Designing a minibinder against an HD domain-containing protein

A glutamate on a loop of the target, an HD domain-containing protein, meets our starting binder in several ways: through its backbone, through packing and through its charge. The binder is a 71-residue minibinder. Its structures and the effects of mutations on binding all come from computed models of the complex, not from measurement.

Target: MTDLSDLSGLLARAIAIAASAHQNQRDRSNAPYILHPLRMMMRGQTLEEQIVAVLHDVVEDSDWTLEQLADEGFPSEIVDAIACLTRCEQESYDEFIARILSNSLATRVKRYDLEDNMTLTRLGQLTNKDMERLHRYHTAYQRIMAKLNDQLMVQATNVDVSKV

Starting binder: SDADIRIQLAFADQLIQDPDSIRGGYGRGDDDDEDRERRRRTPEAIARRRRKGLENLPYMRRQRRRLLALL

The predicted pose of the binder on its target:
């Protein structure tokens, strides 16, 4: 198990990678794209979540590869989650969400991603394409939250049983 | 769960079989963006995706081995 001090250094490295990878990218509102993964990172409740959140688009949006991330020393748990968060060309959005749901860390980080992407106050004029995208995100969000709520119910039940 | 592991195995198998299927940064959030869709289909984008996919193969093969060991 990677200890806390190793993960803290890896978080700093992850921030550096993401800042460099996204440095010339803009979001749909013409703000620096790097602010999106940073907001997600601040939502993270563990160092693993924070590392995955800040890196979640680096493979999709830059020349970085999963192998390069592994070579940087990121544990397989983290690289596997980033892989789950990177869509494939012939994968439907629903298939992509199903694959994310198969990985607990990816599921938790996808919640932060969808919450940030659905924040209407950062959008300008809402187009029909914006509304279609928001509907798709909200549908995926319902699936994510249902999975997370099911996991919380299982954890609570297992803890109660073990204390008896 | 075994079902989750099998979903992840199917993903690893897909990328080993077709390495350039992983997206190179233009298919999320902005799927409806015609300019991003066009950039994904340029010869440069296709070549970039193939290079990245081939570089990912050692990782995908290691992931596949780890997942099989859990079953």
């Amino acid at each position: 198990m990677t200890d806390l001090s190793d993960l803290s250094g890896l978080l700093a490295r992850a921030i550096a990678i993401a800042a460099s990878a996204h440095q010339n990218q803009r979001d749909r509102s013409n703000a620096p794209y790097i602010l999106h993964p940073l907001r997600m990172m601040m939502r993270g409740q563990t160092l693993e979540e924070q590392i995955v959140a800040v890196l979640h688009d680096v493979v999709e949006d830059s020349d970085w590869t999963l192998e390069q991330l592994a070579d940087e020393g990121f544990p397989s748990e983290i690289v596997d989650a980033i892989a789950c968060l990177t869509r494939c060309e012939q994968e439907s959005y629903d298939e992509f969400i199903a694959r994310i749901l198969s990985n607990s860390l990816a599921t938790r980080v996808k919640r932060y991603d969808l919450e940030d992407n659905m924040t209407l106050t950062r959008l300008g004029q809402l187009t029909n394409k914006d509304m279609e995208r928001l509907h798709r995100y909200h549908t995926a969000y319902q699936r994510i939250m249902a999975k997370l709520n099911d996991q919380l119910m299982v954890q609570a039940t297992n803890v109660d049983v073990s204390k008896v | 769960s075994d079902a989750d592991i099998r979903i992840q195995l199917a993903f690893a198998d897909q990328l080993i079989q077709d390495p350039d299927s992983i997206r190179g940064g233009y298919g999320r959030g902005d799927d409806d963006d015609e300019d991003r869709e066009r950039r994904r289909r340029t010869p440069e984008a296709i070549a970039r995706r193939r290079r990245k996919g081939l570089e990912n193969l050692p990782y995908m093969r290691r992931q596949r081995r780890r997942l099989l060991a859990l079953l």

That glutamate is the target's E89. The binder's first helix lies against target R99 and S102, the following loop runs along target T86 to E89 and past E60, and its third helix faces target D63, E67 and D80. Mutations always refer to the binder. Each variant is built on and compared with the incumbent, the best design so far.

(1) R28P gives a better predicted binder. In the binder's loop, arginine forms salt bridges with target D57 and D61 and a hydrogen bond to target Y33. Proline gives these up and packs against target Q25 and Y33, while binder D30 gains a salt bridge to target R133. Proline's ring restricts the backbone, so it may hold the loop in a shape that suits this surface. R28P is carried forward.

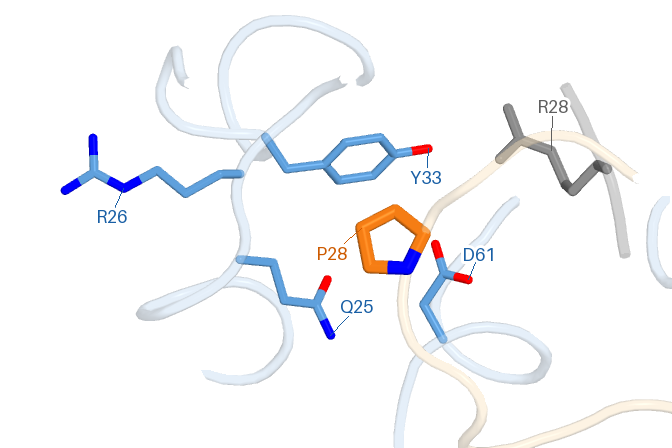
R28P near target Q25, R26, Y33 and D61, with the old side chain gray, the new one orange and target residues blue. Dashes in these pictures mark polar contacts in a single prediction; some don't hold up in repeat predictions, and the text doesn't count them.

(2) Y26V scores level with the incumbent. This loop tyrosine packs on target E89 and hydrogen-bonds to it, whereas valine only grazes target E60. The tyrosine's contacts appear dispensable, perhaps because other binder residues also engage that glutamate. With no gain, the incumbent stays.

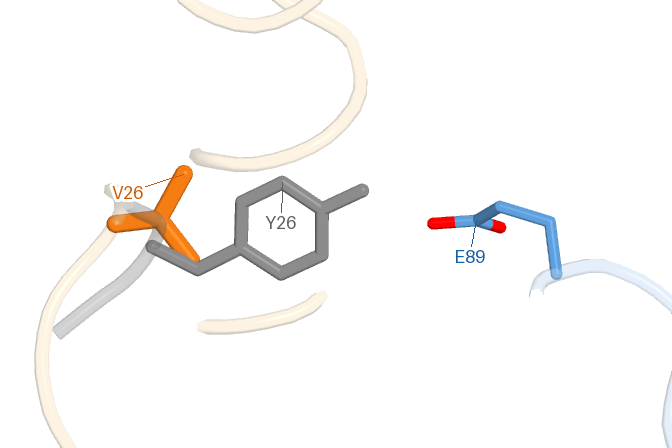
Y26V beside target E89.

(3) D35E+K52I leaves predicted binding about the same. Binder position 35, in the second helix, has no lasting target contact with either acid. Binder K52, in the third helix, hydrogen-bonds to the backbone of target V59, S62 and W64 and packs on D63 and T65. Isoleucine has no amino group to donate those bonds and keeps only the packing on T65, yet the pair shows no clear cost.

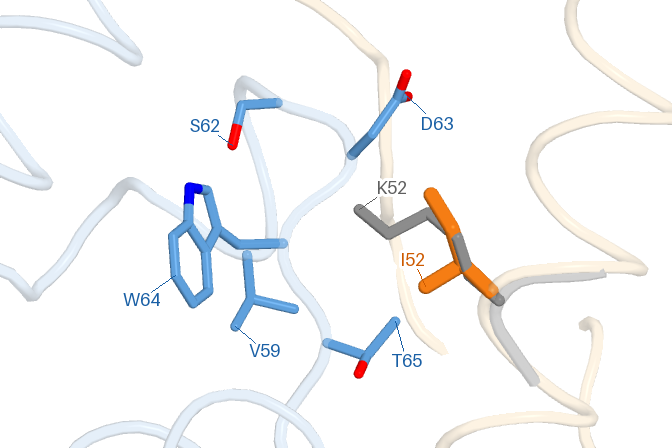
K52I with target V59, S62, D63, W64 and T65.

(4) I22L+K52I also ties with the incumbent. In the binder's loop, leucine rests on target T86 just as isoleucine does. Binder I52 again lacks the lysine's hydrogen bonds, but here packs on both target D63 and T65. New backbone hydrogen bonds from the binder's loop to target V59 and E60 may offset the loss.

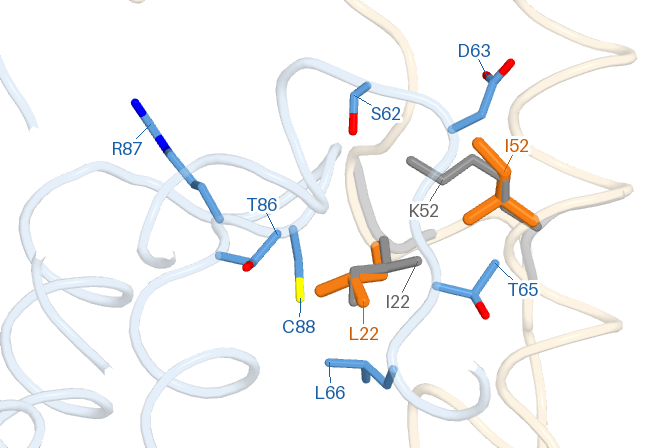
I22L and K52I among target S62, D63, T65, L66, T86, R87 and C88.

(5) With D30N, the predicted stability of the complex hardly changes. The loop aspartate forms salt bridges with the target's R28 and R133 and a hydrogen bond to its Y137. Neutral asparagine retains only packing on R133. An acid looks well matched to these arginines, but exposed charges also interact well with water, so pairing them may bring little net gain.

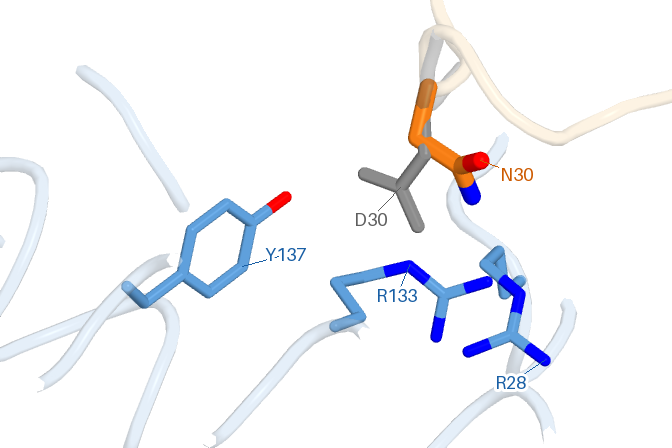
D30N facing target R28, R133 and Y137.

(6) Y59R is predicted to destabilize the complex. From the third helix, tyrosine packs against target L66, E67, V79 and D80 and hydrogen-bonds to D80. Arginine still reaches L66 and V79 and forms a salt bridge with D80, but loses the packing on E67 and D80. The likely lesson is that a broad ring with a polar tip fits this partly nonpolar patch better than a flexible, charged chain.

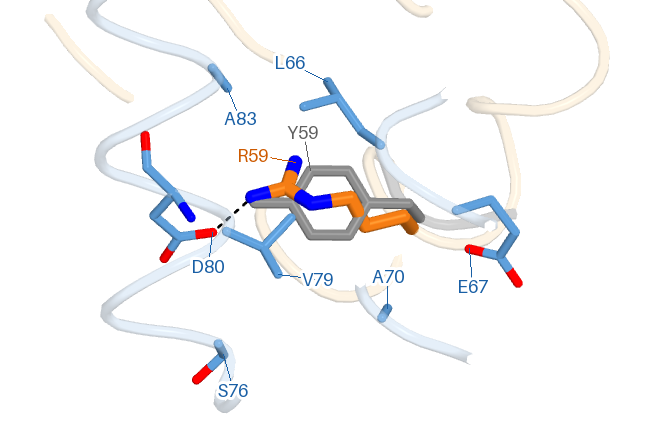
Y59R amid target L66, E67, A70, S76, V79, D80 and A83.

(7) R40A makes a predicted binder on a par with the incumbent. Arginine reaches from the second helix to form a salt bridge with target E89, and alanine is too short to make steady contact. Binder R49 also pairs with that glutamate, which may make R40 redundant.

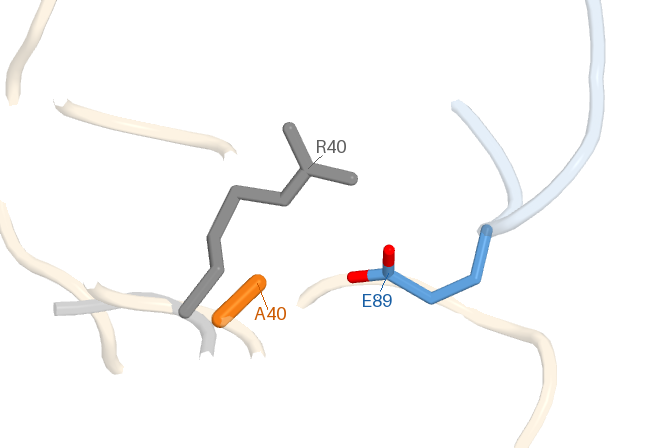
R40A opposite target E89.

(8) F11V+S21R scores neither clearly above nor below the incumbent. In the first helix, phenylalanine covers target A83, C88 and R99. The smaller valine touches only R99, although binder L15 now packs on C88. In the loop, binder R21 keeps serine's backbone hydrogen bond with target E89 and adds another bond to that residue's backbone. These gains may compensate for the missing ring.

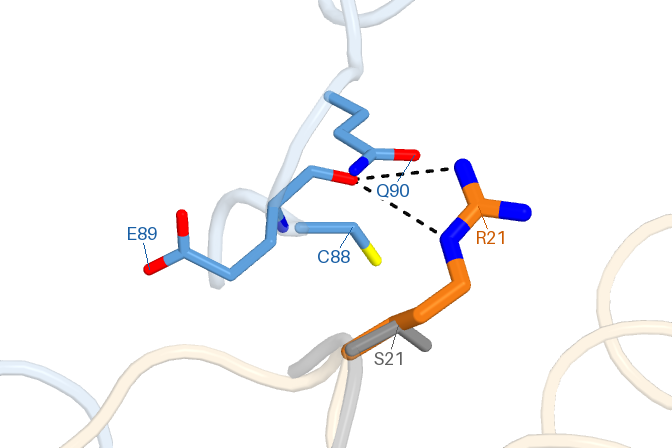
S21R alongside target C88, E89 and Q90.

(9) I7L+N56F is a much poorer predicted binder. Leucine preserves the first helix's packing on target R99 and S102. In the third helix, phenylalanine trades asparagine's hydrogen bond to the backbone of target L66 for packing on V59, T65 and L66. The salt bridge from binder R49 to target E89 also disappears. A bulky ring in place of a small polar group is a plausible cause, but neither mutation is tested alone.

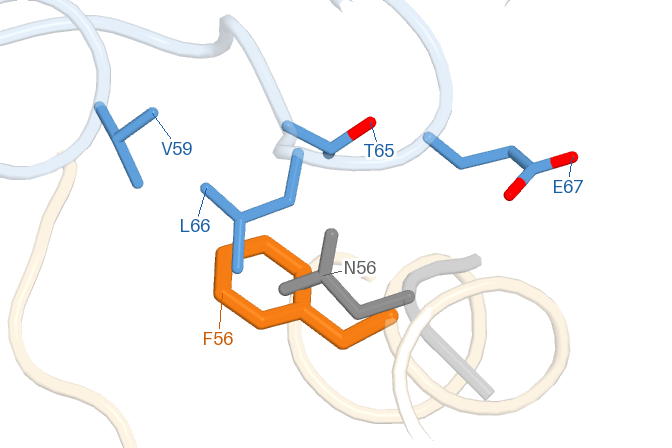
N56F against target V59, T65, L66 and E67.

(10) K52M is predicted to leave the complex about as stable as before. Methionine keeps lysine's packing on target D63 and T65 while dropping its hydrogen bonds to the target backbone, and the binder's loop again gains bonds to target V59 and E60. This single mutation agrees with the isoleucine variants: the position seems to tolerate a nonpolar chain.

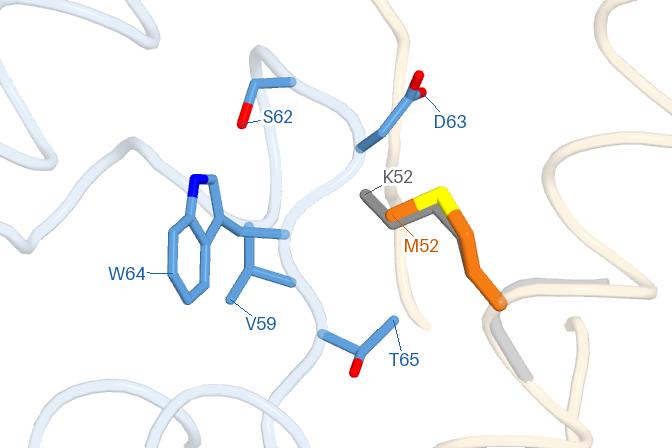
K52M with target V59, S62, D63, W64 and T65.

(11) Q8L+Q14M scores below the incumbent. Both positions lie in the first helix. Binder Q8 packs on target S102 and hydrogen-bonds to its backbone, and leucine can supply only the packing. Binder Q14 merely brushes target C88, and methionine makes no persistent contact. The lost hydrogen bond may matter, though the pair does not separate the two effects.

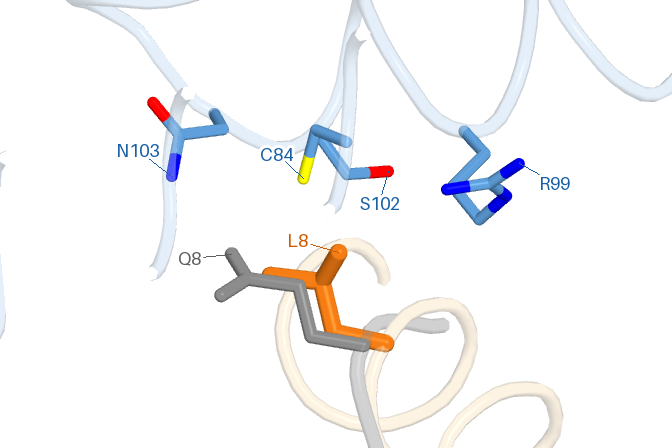
Q8L near target C84, R99, S102 and N103.

(12) For E55L+Q63M, predicted binding is essentially unchanged. Both sit in the third helix, where leucine packs on target T65 as glutamate does. Methionine stays against target D80 but lacks glutamine's hydrogen bond to it. Nonpolar chains of similar size seem adequate here, without offering an advantage.

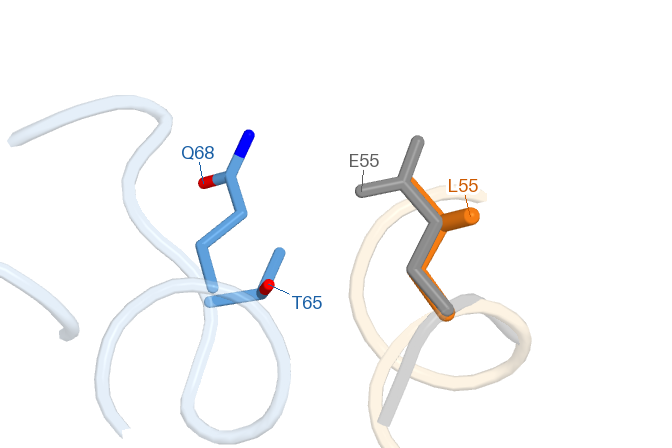
E55L beside target T65 and Q68.

(13) R48N+R62K matches the incumbent as a predicted binder. At binder position 48, a salt bridge with target D63 becomes a hydrogen bond. At position 62, further along the third helix, arginine's salt bridge with target E67 dwindles to a glancing contact from lysine. Neither charge pair appears essential.

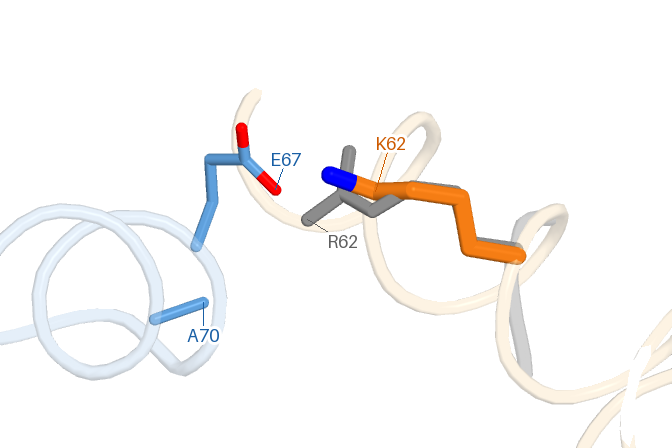
R62K near target E67 and A70.

(14) Q8H+R36K is predicted to make the complex less stable. Histidine keeps glutamine's contacts with target S102 and adds a hydrogen bond to its side chain. In the second helix, lysine preserves arginine's salt bridge with target E60. These local contacts do not explain the decline. Elsewhere, binder D31 comes close to the like-charged target E60 and binder D4 loses its salt bridge with target K147, but the cause remains uncertain.

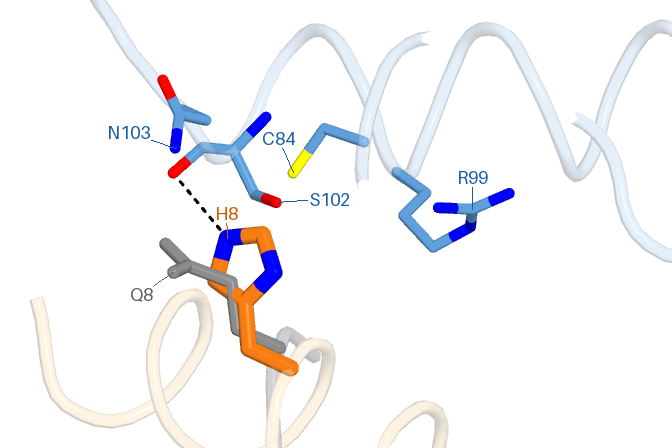
Q8H near target C84, R99, S102 and N103.

(15) F11V+R49W scores far below the incumbent. Valine again loses target A83 and C88 while keeping R99. In the third helix, tryptophan gives up arginine's packing and salt bridge with target E89 and finds no steady replacement. Because F11V is tolerated alongside S21R, suspicion falls on R49W, although R21 could have masked a cost of valine in that earlier variant.

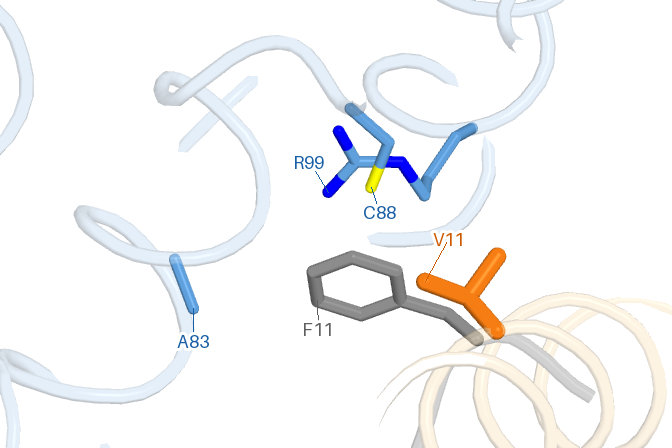
F11V facing target A83, C88 and R99.

(16) D4N has no clear effect on predicted binding. Near the start of the first helix, asparagine keeps aspartate's packing on target S102 but loses the salt bridge with target K147. That charge pair seems to contribute little, which also makes its loss a weak explanation for variant 14.

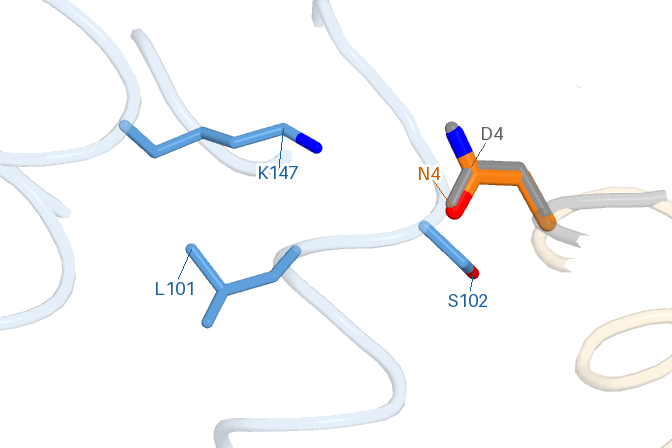
D4N with target L101, S102 and K147.

(17) P28L yields a poorer predicted binder. Proline's packing on target Q25 and Y33 vanishes, and leucine makes no sustained contact. The loop also loses contacts from binder R23, G25 and Y26 to target E60, S62 and E89, respectively. Since proline outperforms both arginine and leucine, its compact, constrained shape probably matters more than nonpolar character alone.

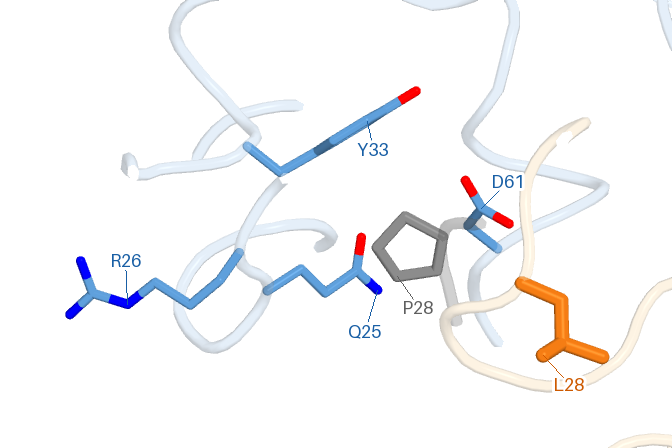
P28L near target Q25, R26, Y33 and D61.

(18) D4Y+Y26F is predicted to destabilize the complex. Binder Y4 packs on target S102 and K147, with a hydrogen bond replacing the salt bridge to K147, while binder Q8 loses its packing on S102. Binder F26 lacks tyrosine's hydroxyl, leaves target E89 and only skims E60. D4N and Y26V each shed the same polar contacts without clear cost, so accommodating the new rings may be the problem. Either could be responsible.

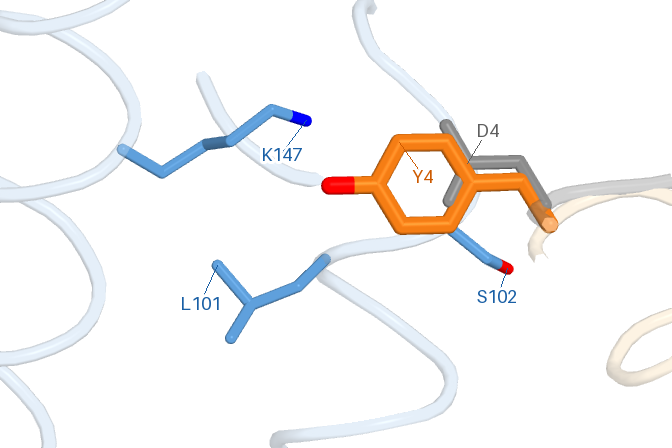
D4Y with target L101, S102 and K147.

(19) I22L+R36Y scores above the incumbent. Binder L22 keeps target T86 and now also reaches the nonpolar target L66. Binder Y36 gives up arginine's salt bridge with target E60 and hardly contacts it. The loop's partners shift too: binder R23 bonds to the backbone of target C88, and binder D30 and D32 pair with target R136 and R28, respectively. I22L brings no gain alongside K52I, and R36Y is never tested alone, so the credit belongs to the pair. Both are carried forward.

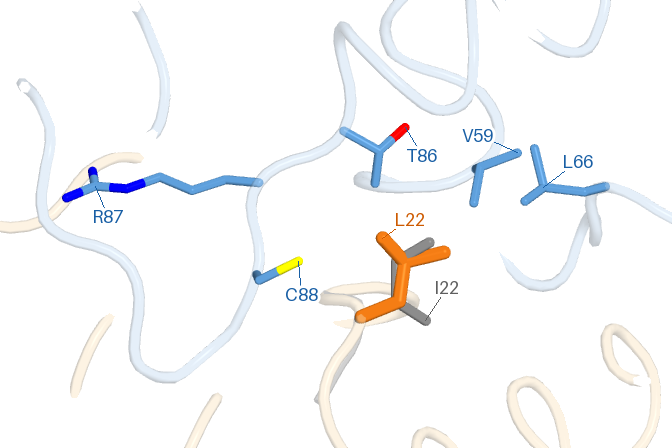
I22L among target V59, L66, T86, R87 and C88.

The best design overall combines I22L, R28P and R36Y, and is a far better predicted binder than the start, with a confidently modelled interface.

Final binder: SDADIRIQLAFADQLIQDPDSLRGGYGPGDDDDEDYERRRRTPEAIARRRRKGLENLPYMRRQRRRLLALL

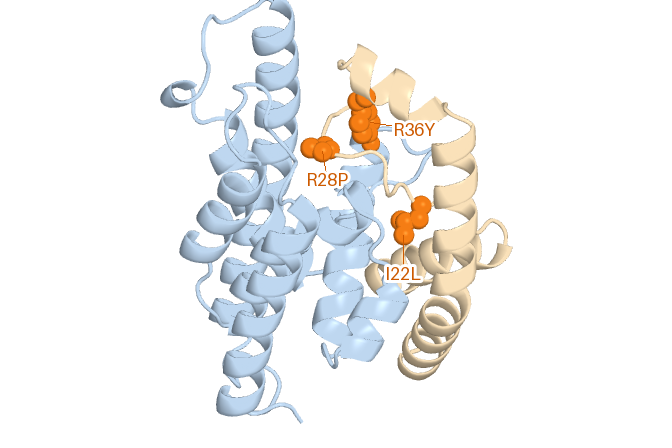
The whole final complex, with the target pale blue, the binder pale orange and side chains that differ from the start as orange spheres.

What does this target want from a binder? The predictions most directly favor proline at binder position 28, against target Q25 and Y33, and tyrosine at 59, across target L66, E67, V79 and D80. They favor leucine at 22, against target L66 and T86, in combination with tyrosine at 36. On the weaker evidence of paired mutations, they support keeping arginine at 49 for target E89, a small polar asparagine at 56 for the backbone of target L66, and glutamine at 8 beside target S102.

Many other polar contacts appear negotiable, including those of binder positions 4, 26, 30, 40 and 52. The changes to avoid are arginine or leucine at 28, arginine at 59 and, more tentatively, bulky aromatics at 4, 49 and 56. Overall, the predictions favor a constrained loop and well-fitted side chains over simply adding salt bridges.